# A nanobody against a phosphocarrier protein

The starting design was a 121-residue nanobody (VHH) modelled against a phosphocarrier protein from the Terrabacteria group.

Target sequence: MEQCKYVITDELGIHARPAGQLVQLAGKFACELRLVNAQGEQCDLRQVFKVLSLGVRCGDQVTVVADGVDESAACAALQAFLRENL

Starting nanobody: QVQLVESGGGLVQAGGSLRLSCAASGFTNNILAVWWYRQAPGKEREWVAAILMVGDITWYADSVKGRFTISRDNAKNTVYLQMNSLKPEDTAVYYCNVLDNASPYYLGDYWGQGTQVTVSA

Predicted structure:
Amino acid sequence: MEQCKYVITDELGIHARPAGQLVQLAGKFACELRLVNAQGEQCDLRQVFKVLSLGVRCGDQVTVVADGVDESAACAALQAFLRENL
Amino acid sequence: QVQLVESGGGLVQAGGSLRLSCAASGFTNNILAVWWYRQAPGKEREWVAAILMVGDITWYADSVKGRFTISRDNAKNTVYLQMNSLKPEDTAVYYCNVLDNASPYYLGDYWGQGTQVTVSA
Repeated sequence: MEQCKYVITDELGIHARPAGQLVQLAGKFACELRLVNAQGEQCDLRQVFKVLSLGVRCGDQVTVVADGVDESAACAALQAFLRENL
Repeated sequence: QVQLVESGGGLVQAGGSLRLSCAASGFTNNILAVWWYRQAPGKEREWVAAILMVGDITWYADSVKGRFTISRDNAKNTVYLQMNSLKPEDTAVYYCNVLDNASPYYLGDYWGQGTQVTVSA
């Protein structure tokens, strides 16, 4: 199991466009993927409506939790995506 | 119009090498990542190697790690798969898969038609 953390800088938080892209990228990995908001609520990172429902805002720290054979690559790719887009 | 053109497949003896190319055209600086997949007859398609364009982060399936290398040429918008020390079990149709982020609502997900790699004993 691997975790990576990121503080959201996008003024709109995790809004529909980057949420959809994040979920699509997550779907390319075999490991289990979850997103955890600042309040400790979590969701399957492959379900866009659940990602949006976490209510992540600008300035919130999120945690990506990856568990599986490609967990390190998934965390690295998702963290890089967050840095470039959120 | 977006196009993916795969090349470099063929017949090779075990222990040999091939370099596959995935040339992408019509993509305007929006390619996020490229995967190589393979599918042998009667088997499920499996992931082989991938590259994230930001930071040139690469990752590989255990079955090819140390033998295959994914790389890119920014000037040609082309991704390569260098396959060394080939084994008969590497025989498959190899596909490139491109994700781009040009769409405002989702990543574009594009596949090539595949190139056959055959490794004889």

All structures and changes in binding described here were computed, not measured. Residues are numbered sequentially along each chain, without an antibody numbering scheme.

The nanobody sat on a largely helical surface. In CDR1, Leu32 lay against the target's Phe81 and Trp35 against its Lys28. That lysine also touched Leu99 of CDR3 and formed hydrogen bonds with the nanobody's Tyr37 and Asn97. In CDR2, Leu52, Val54 and Ile57 met the target's Ala77, Glu84 and Ala76, respectively, while Trp59 covered its Phe29 and Ala73. Leu107 of CDR3 rested on the target's Gln21 and Gln24, with a backbone hydrogen bond to the latter.

Each design was made by editing the incumbent, the best nanobody so far, and was compared with it.

## Design 1: positions 52, 54, 57 and 103

Leu52 to Met, Val54 to Glu, Ile57 to Val and Ser103 to Asn were together predicted to be strongly deleterious. No reliable binding pose emerged, and the starting design remained the incumbent. The CDR2 edits all altered residues that had touched the target, whereas Ser103 in CDR3 had only grazed its Arg17 and Gln21. Glu54 may have been repelled by the target's Glu84, but no single edit could be blamed.

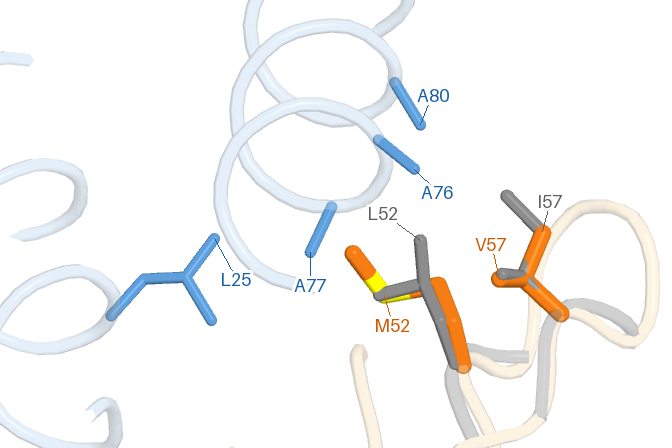
Leu52 to Met and Ile57 to Val are overlaid on the earlier pose near target Leu25, Ala76, Ala77 and Ala80, with old side chains gray, new ones orange and target residues blue. These views use one predicted model apiece and draw its polar contacts as dashes; the text goes by what most predictions agree on, which may be fewer bonds.

## Design 2: positions 33 and 53

With Ala33 to Met in CDR1 and Met53 to Ala in CDR2, predicted affinity rose. Neither original residue had made steady contact, nor did Ala53, but Met33 reached the target's Phe29. A flexible, nonpolar side chain suits an aromatic ring and plausibly helped, although the edits were not separated.

The interface also shifted. Trp35 gained contact with the target's Phe29, and Trp59 with its Ser72 and Ala76. Leu32 now lay on target Leu25 instead of Phe81, Val54 left target Glu84, and Tyr37 lost its hydrogen bond. This design became the incumbent.

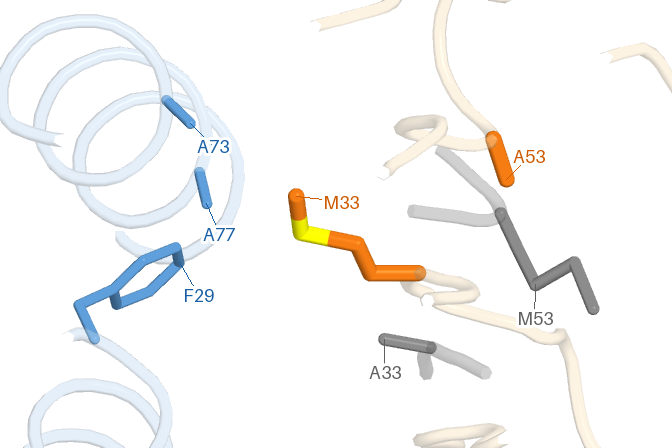
Ala33 to Met and Met53 to Ala are shown with target Phe29, Ala73 and Ala77.

## Design 3: position 106

Tyr106 to Gly, in CDR3, was predicted to be neutral. The tyrosine had only brushed the target's Gln21 and Gln24, and glycine did the same, suggesting that the ring contributed little. A new hydrogen bond between the nanobody's Asn101 and the target's Asn85 brought no clear advantage. Design 2 was retained.

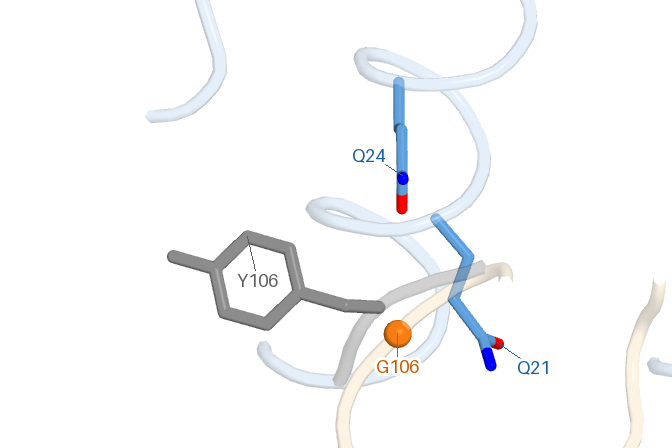
Tyr106 to Gly is shown beside target Gln21 and Gln24.

## Design 4: positions 32, 99, 103 and 105

Combining Leu32 to Met, Leu99 to Ile, Ser103 to Val and Tyr105 to Arg gave a large predicted loss. The design had no dependable pose and was set aside. In the incumbent, Leu32 and Leu99 lay against the target's Leu25 and Lys28, Ser103 made a backbone hydrogen bond to its Gln21, and Tyr105 skimmed its Arg17 and Gln21. Reshaped nonpolar contacts, an altered loop or repulsion between arginines could each have contributed.

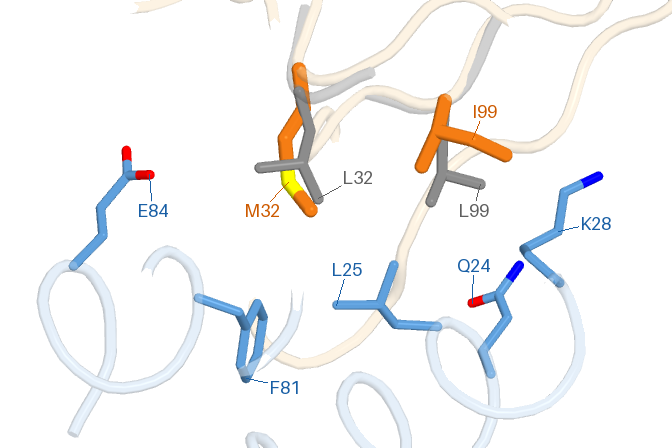
Leu32 to Met and Leu99 to Ile are overlaid on the earlier pose among target Gln24, Leu25, Lys28 and Phe81.

## Design 5: positions 30, 32, 52 and 103

The nanobody carrying Asn30 to Tyr, Leu32 to Ser, Leu52 to Tyr and Ser103 to Ala was predicted to bind far more weakly. It could not be placed with confidence, so Design 2 stayed. Asn30 had been marginal, near the target's Glu84, but Leu32 had covered its Leu25, and Leu52 its Ala76 and Ala77. Serine offers little nonpolar surface, and tyrosine may have been too bulky against the alanines. Ala103 also removed a hydroxyl from CDR3, leaving several possible causes.

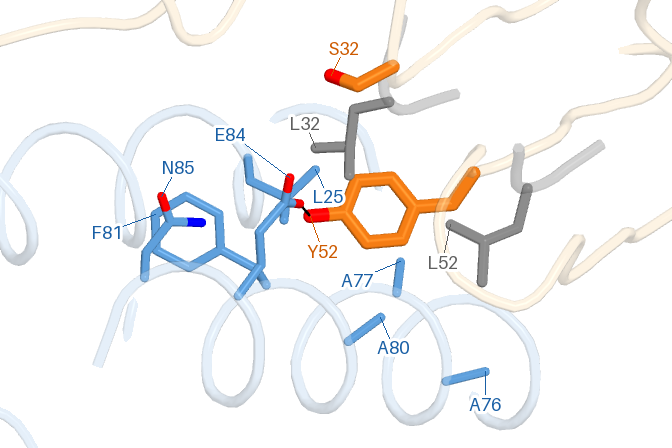
Leu52 to Tyr and Leu32 to Ser are shown with target Leu25, Ala76, Ala77, Ala80 and Phe81.

## Design 6: positions 97 and 103

Asn97 to His with Ser103 to Pro was predicted to be very harmful. No convincing pose remained, and the edits were dropped. Both CDR3 residues had formed hydrogen bonds, Asn97 to the target's Lys28 and Ser103, through the backbone, to its Gln21. Histidine is larger than asparagine and presents its acceptor differently, while proline restricts the backbone and lacks an amide hydrogen. Either might have disrupted the interface.

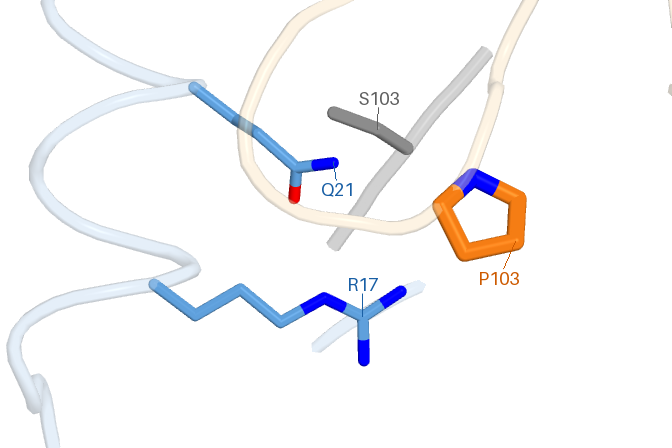
Ser103 to Pro is shown near target Arg17 and Gln21.

## Design 7: position 35

The single edit Trp35 to Ile made predicted affinity fall sharply. This CDR1 tryptophan had lain against the target's Lys28 and Phe29, and with isoleucine there was no credible pose. A broad indole ring can cover both a lysine's hydrocarbon chain and a neighbouring aromatic ring, so a smaller nonpolar side chain was apparently insufficient. Trp35 was kept.

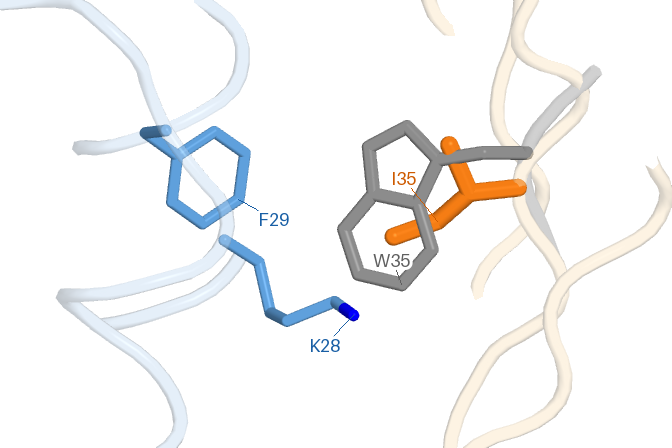
Trp35 to Ile is shown with target Lys28 and Phe29.

## Design 8: positions 32 and 104

A large predicted loss followed Leu32 to Gly and Pro104 to Phe. The model found no trustworthy pose, and the incumbent stood. Glycine removed the side chain that had met the target's Leu25. Pro104 had scarcely reached the target's Arg17 and Gln21, but its rigid ring may have helped to shape CDR3. The two effects could not be told apart.

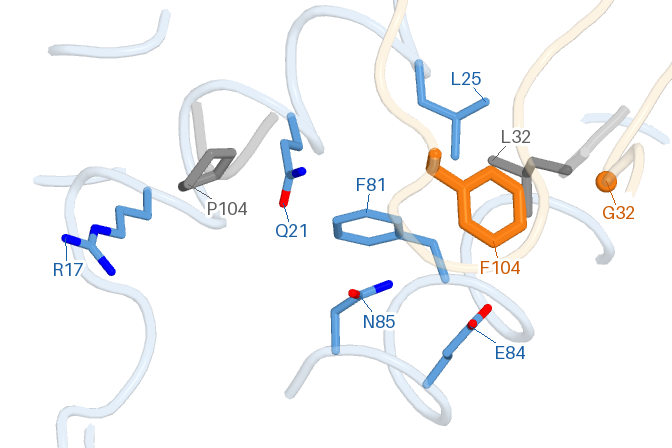
Pro104 to Phe and Leu32 to Gly are overlaid on the earlier pose near target Arg17, Gln21, Leu25 and Phe81.

## Design 9: positions 105 and 106

Tyr105 to Phe paired with Tyr106 to Gly was predicted to be strongly deleterious. Position 105 lost its faint contact with the target's Gln21 but still grazed Arg17, and position 106 stayed lightly against its Gln21 and Gln24. Elsewhere, Trp59 no longer rested on target Ser72, nor Asp109 on target Lys28.

Since Gly106 alone had been neutral, the result pointed to the loss of the Tyr105 hydroxyl, at least with glycine next door. The small contact changes did not readily explain so large an effect. Design 2 remained the incumbent.

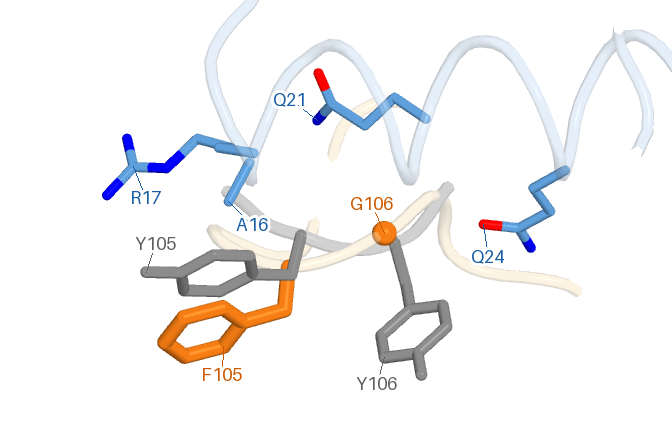
Tyr105 to Phe and Tyr106 to Gly are shown with target Ala16, Arg17, Gln21 and Gln24.

## Design 10: position 103

On its own, Ser103 to Val was predicted to be highly harmful. It left no reliable pose and was rejected. The hydrogen bond to the target's Gln21 had involved the backbone, so valine could in principle have kept it. Serine may instead have supported the loop shape that the bond required. That inference fitted the other designs with Asn, Val, Ala or Pro here, all large predicted losses, although each carried further edits.

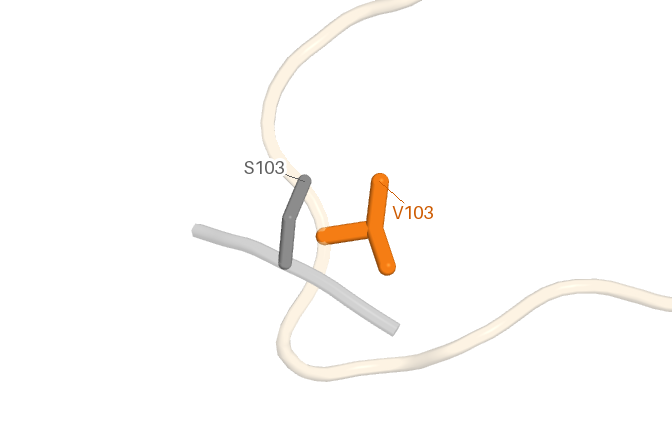
Ser103 to Val is shown, with no target residue near enough to be drawn.

## Design 11: positions 55, 101, 105 and 106

With Gly55 to Asn, Asn101 to Leu, Tyr105 to Phe and Tyr106 to Gly, the nanobody was predicted to bind more weakly. Position 55 in CDR2 made no steady contact before or after. Leu101 settled on the target's Phe81, where asparagine had only brushed its Glu84. Phe105 had no lasting contact, Gly106 remained peripheral, and Asp109 again ceased to lie against target Lys28. The predicted loss was milder than in Design 9, perhaps because of the new nonpolar contact, but the incumbent was unchanged.

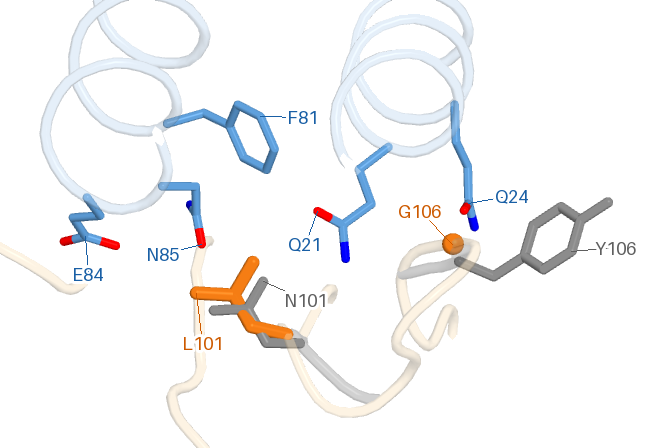
Asn101 to Leu and Tyr106 to Gly are shown with target Gln21, Gln24, Phe81, Glu84 and Asn85.

## Design 12: positions 106 and 109

Predicted affinity fell steeply with Tyr106 to Phe and Asp109 to Val. The design lacked a secure pose and was discarded. Asp109 in CDR3 had lain against the target's Lys28 and formed a salt bridge with it, which valine cannot do. Because position 106 made little contact and had tolerated glycine, the missing carboxylate was the likelier cause, though it was not tested alone.

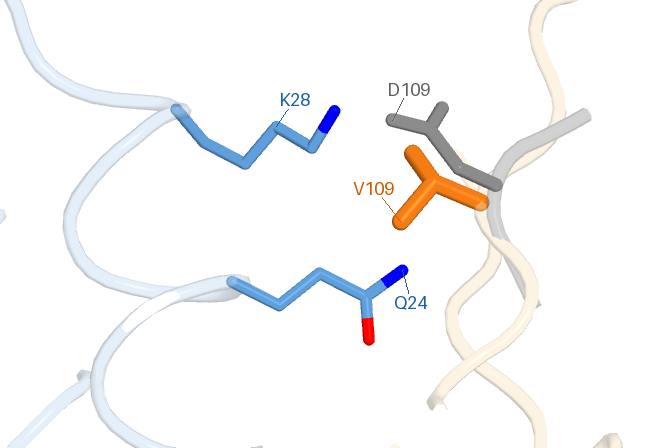
Asp109 to Val is shown with target Gln24 and Lys28.

## Design 13: position 32

Leu32 to Phe, in CDR1, was predicted to be beneficial. Leucine had rested on the target's Leu25, and phenylalanine kept that contact while extending to its Ala77, Ala80 and Phe81. The larger ring appeared to fill a nonpolar patch that leucine had only partly covered. With no accompanying edit, the predicted gain belonged to Phe32, and this design became the incumbent.

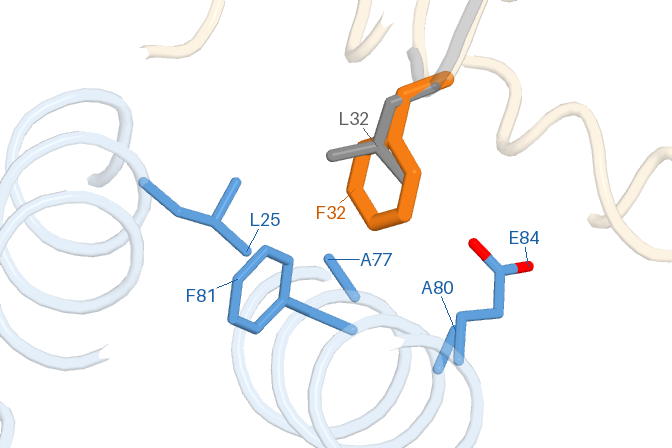
Leu32 to Phe is shown among target Leu25, Ala77, Ala80 and Phe81.

## Design 14: positions 32 and 104

Phe32 to Val together with Pro104 to Trp produced a large predicted loss. No pose could be assigned confidently, and Design 13 was retained. Valine was probably too short to span the patch beneath Phe32. Tryptophan, meanwhile, replaced a proline that in this incumbent made a backbone hydrogen bond to the target's Arg17. As in Design 8, shrinking residue 32 was confounded with enlarging residue 104.

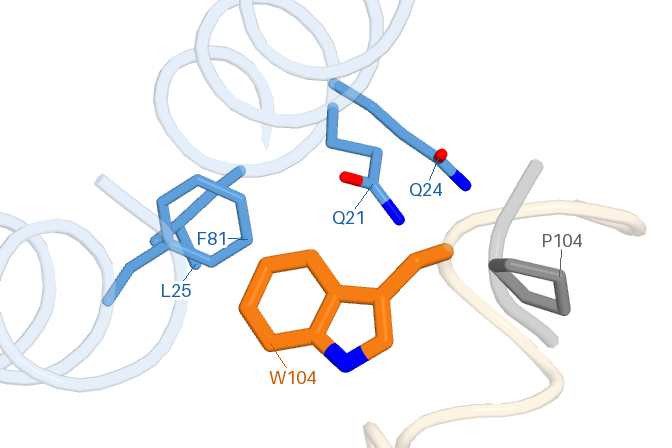
Pro104 to Trp is overlaid on the earlier pose with target Gln21, Gln24, Leu25 and Phe81.

## Design 15: positions 99 and 109

The CDR3 edits Leu99 to Phe and Asp109 to Tyr were predicted to be severely deleterious. Phe99 met the target's Gln24, Leu25 and Phe81 in place of Lys28. Tyr109 still touched that lysine but offered no salt bridge. Met33 and Trp35 gained contacts with target Ala77 and Leu25, respectively, while Leu52 lost target Ala76 and Leu107 lost target Leu25. The added nonpolar contacts apparently could not offset the missing charge pair, the rearrangement or both. Neither edit was kept.

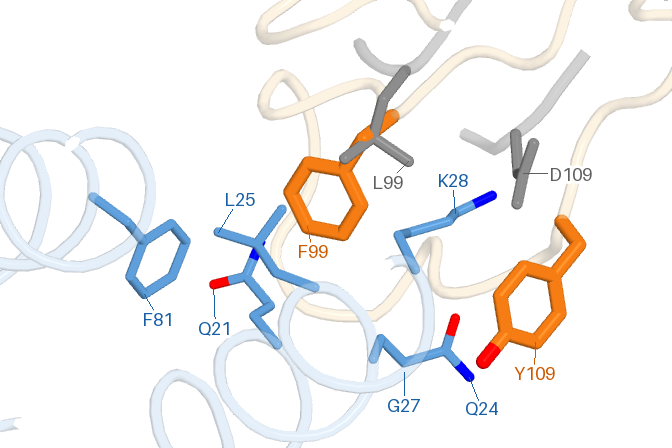
Leu99 to Phe and Asp109 to Tyr are shown with target Gln24, Leu25, Lys28 and Phe81.

## Design 16: positions 28, 57, 101 and 106

The nanobody with Thr28 to Leu, Ile57 to Gln, Asn101 to Lys and Tyr106 to Gly was predicted to bind more tightly. Lys101 turned a glancing contact with the target's Glu84 into a salt bridge. The nanobody's residue 28, in CDR1, still made no steady contact, Gln57 newly brushed target Ala76, and Gly106 grazed only target Gln21. Leu99 lost its contact with target Lys28. The new charge pair was the most plausible source of the predicted gain, but it was not isolated. All four edits passed into the new incumbent.

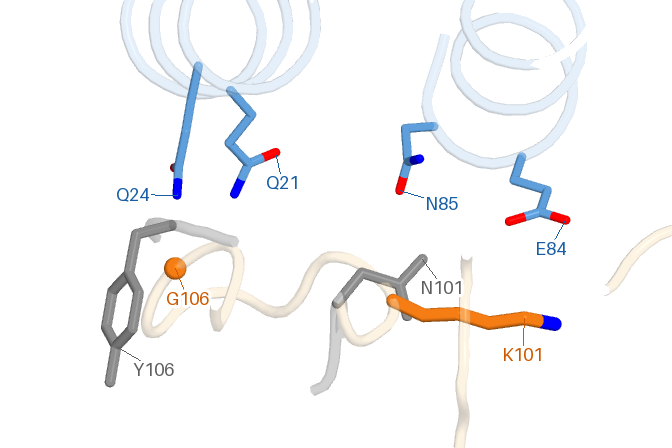
Asn101 to Lys and Tyr106 to Gly are shown with target Gln21, Gln24, Glu84 and Asn85.

## Design 17: positions 35 and 106

Trp35 to Asp with Gly106 to Gln was predicted to be markedly harmful. Asp35 formed a salt bridge with the target's Lys28 but gave up the ring's contacts with that lysine and Phe29. Asp109 lost its own contact and salt bridge with the lysine, so one charge pair merely replaced another. Leu99 returned to the lysine, Trp59 lost a hydrogen bond to target Ser72, and Gln106 only skimmed target Gln21 and Gln24. As in Design 7, losing the indole was the likely cause, and the incumbent stood.

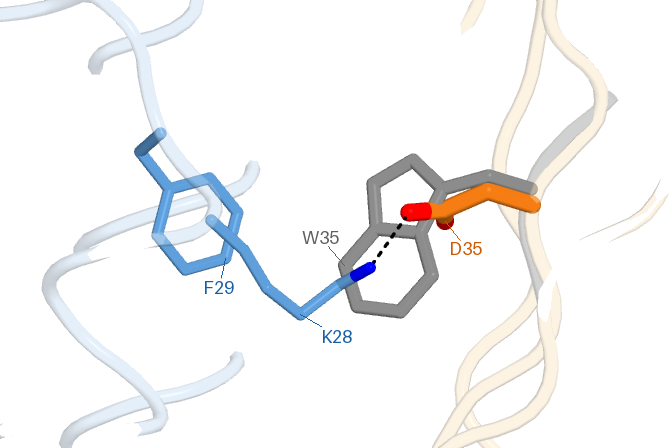
Trp35 to Asp is shown with target Lys28 and Phe29.

## The final design

Design 16 was the best overall, with a confidently modelled interface and a large predicted gain over the start. It carried Ala33 to Met and Met53 to Ala from Design 2, Leu32 to Phe from Design 13, and its own Thr28 to Leu, Ile57 to Gln, Asn101 to Lys and Tyr106 to Gly.

Final nanobody: QVQLVESGGGLVQAGGSLRLSCAASGFLNNIFMVWWYRQAPGKEREWVAAILAVGDQTWYADSVKGRFTISRDNAKNTVYLQMNSLKPEDTAVYYCNVLDKASPYGLGDYWGQGTQVTVSA

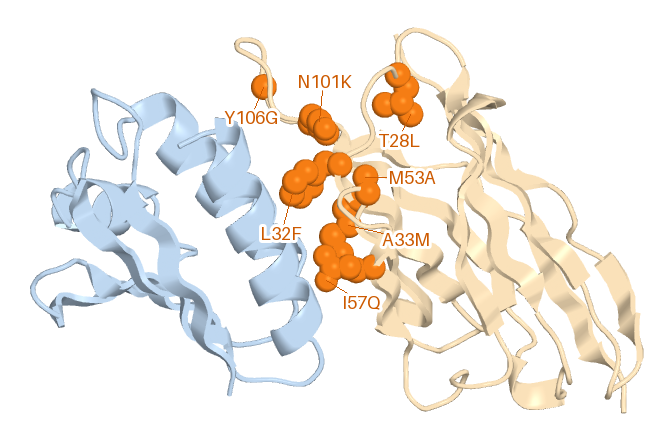
The final complex is shown with the target pale blue, the nanobody pale orange and the side chains that differ from the start as orange spheres.

## What the target wants from a binder

The predictions favored broad nonpolar coverage. Phe32 spanned the target's Leu25, Ala77, Ala80 and Phe81, Trp35 covered its Lys28 and Phe29, and Met33 also met Phe29. Leu52 lay on the target's Ala76 and Ala77, and Trp59 on its Ser72, Ala73 and Ala76. Leu107 covered its Gln21, Gln24 and Leu25. Of these, the aromatic rings at 32 and 35 had direct support from single edits.

They also favored complementary polar groups: Asp109 and Asn97 for the target's Lys28, and probably Lys101 for its Glu84. Ser103 and Leu107 made backbone hydrogen bonds to target Gln21 and Gln24, and the serine mattered despite its small size.

The predictions argued against replacing Trp35 or Ser103 and, less directly, against shrinking residue 32, removing the charge at 109, or altering Pro104 or Tyr105. Position 106 could do without its ring, but light contact was not in itself a sign that a residue could safely be changed.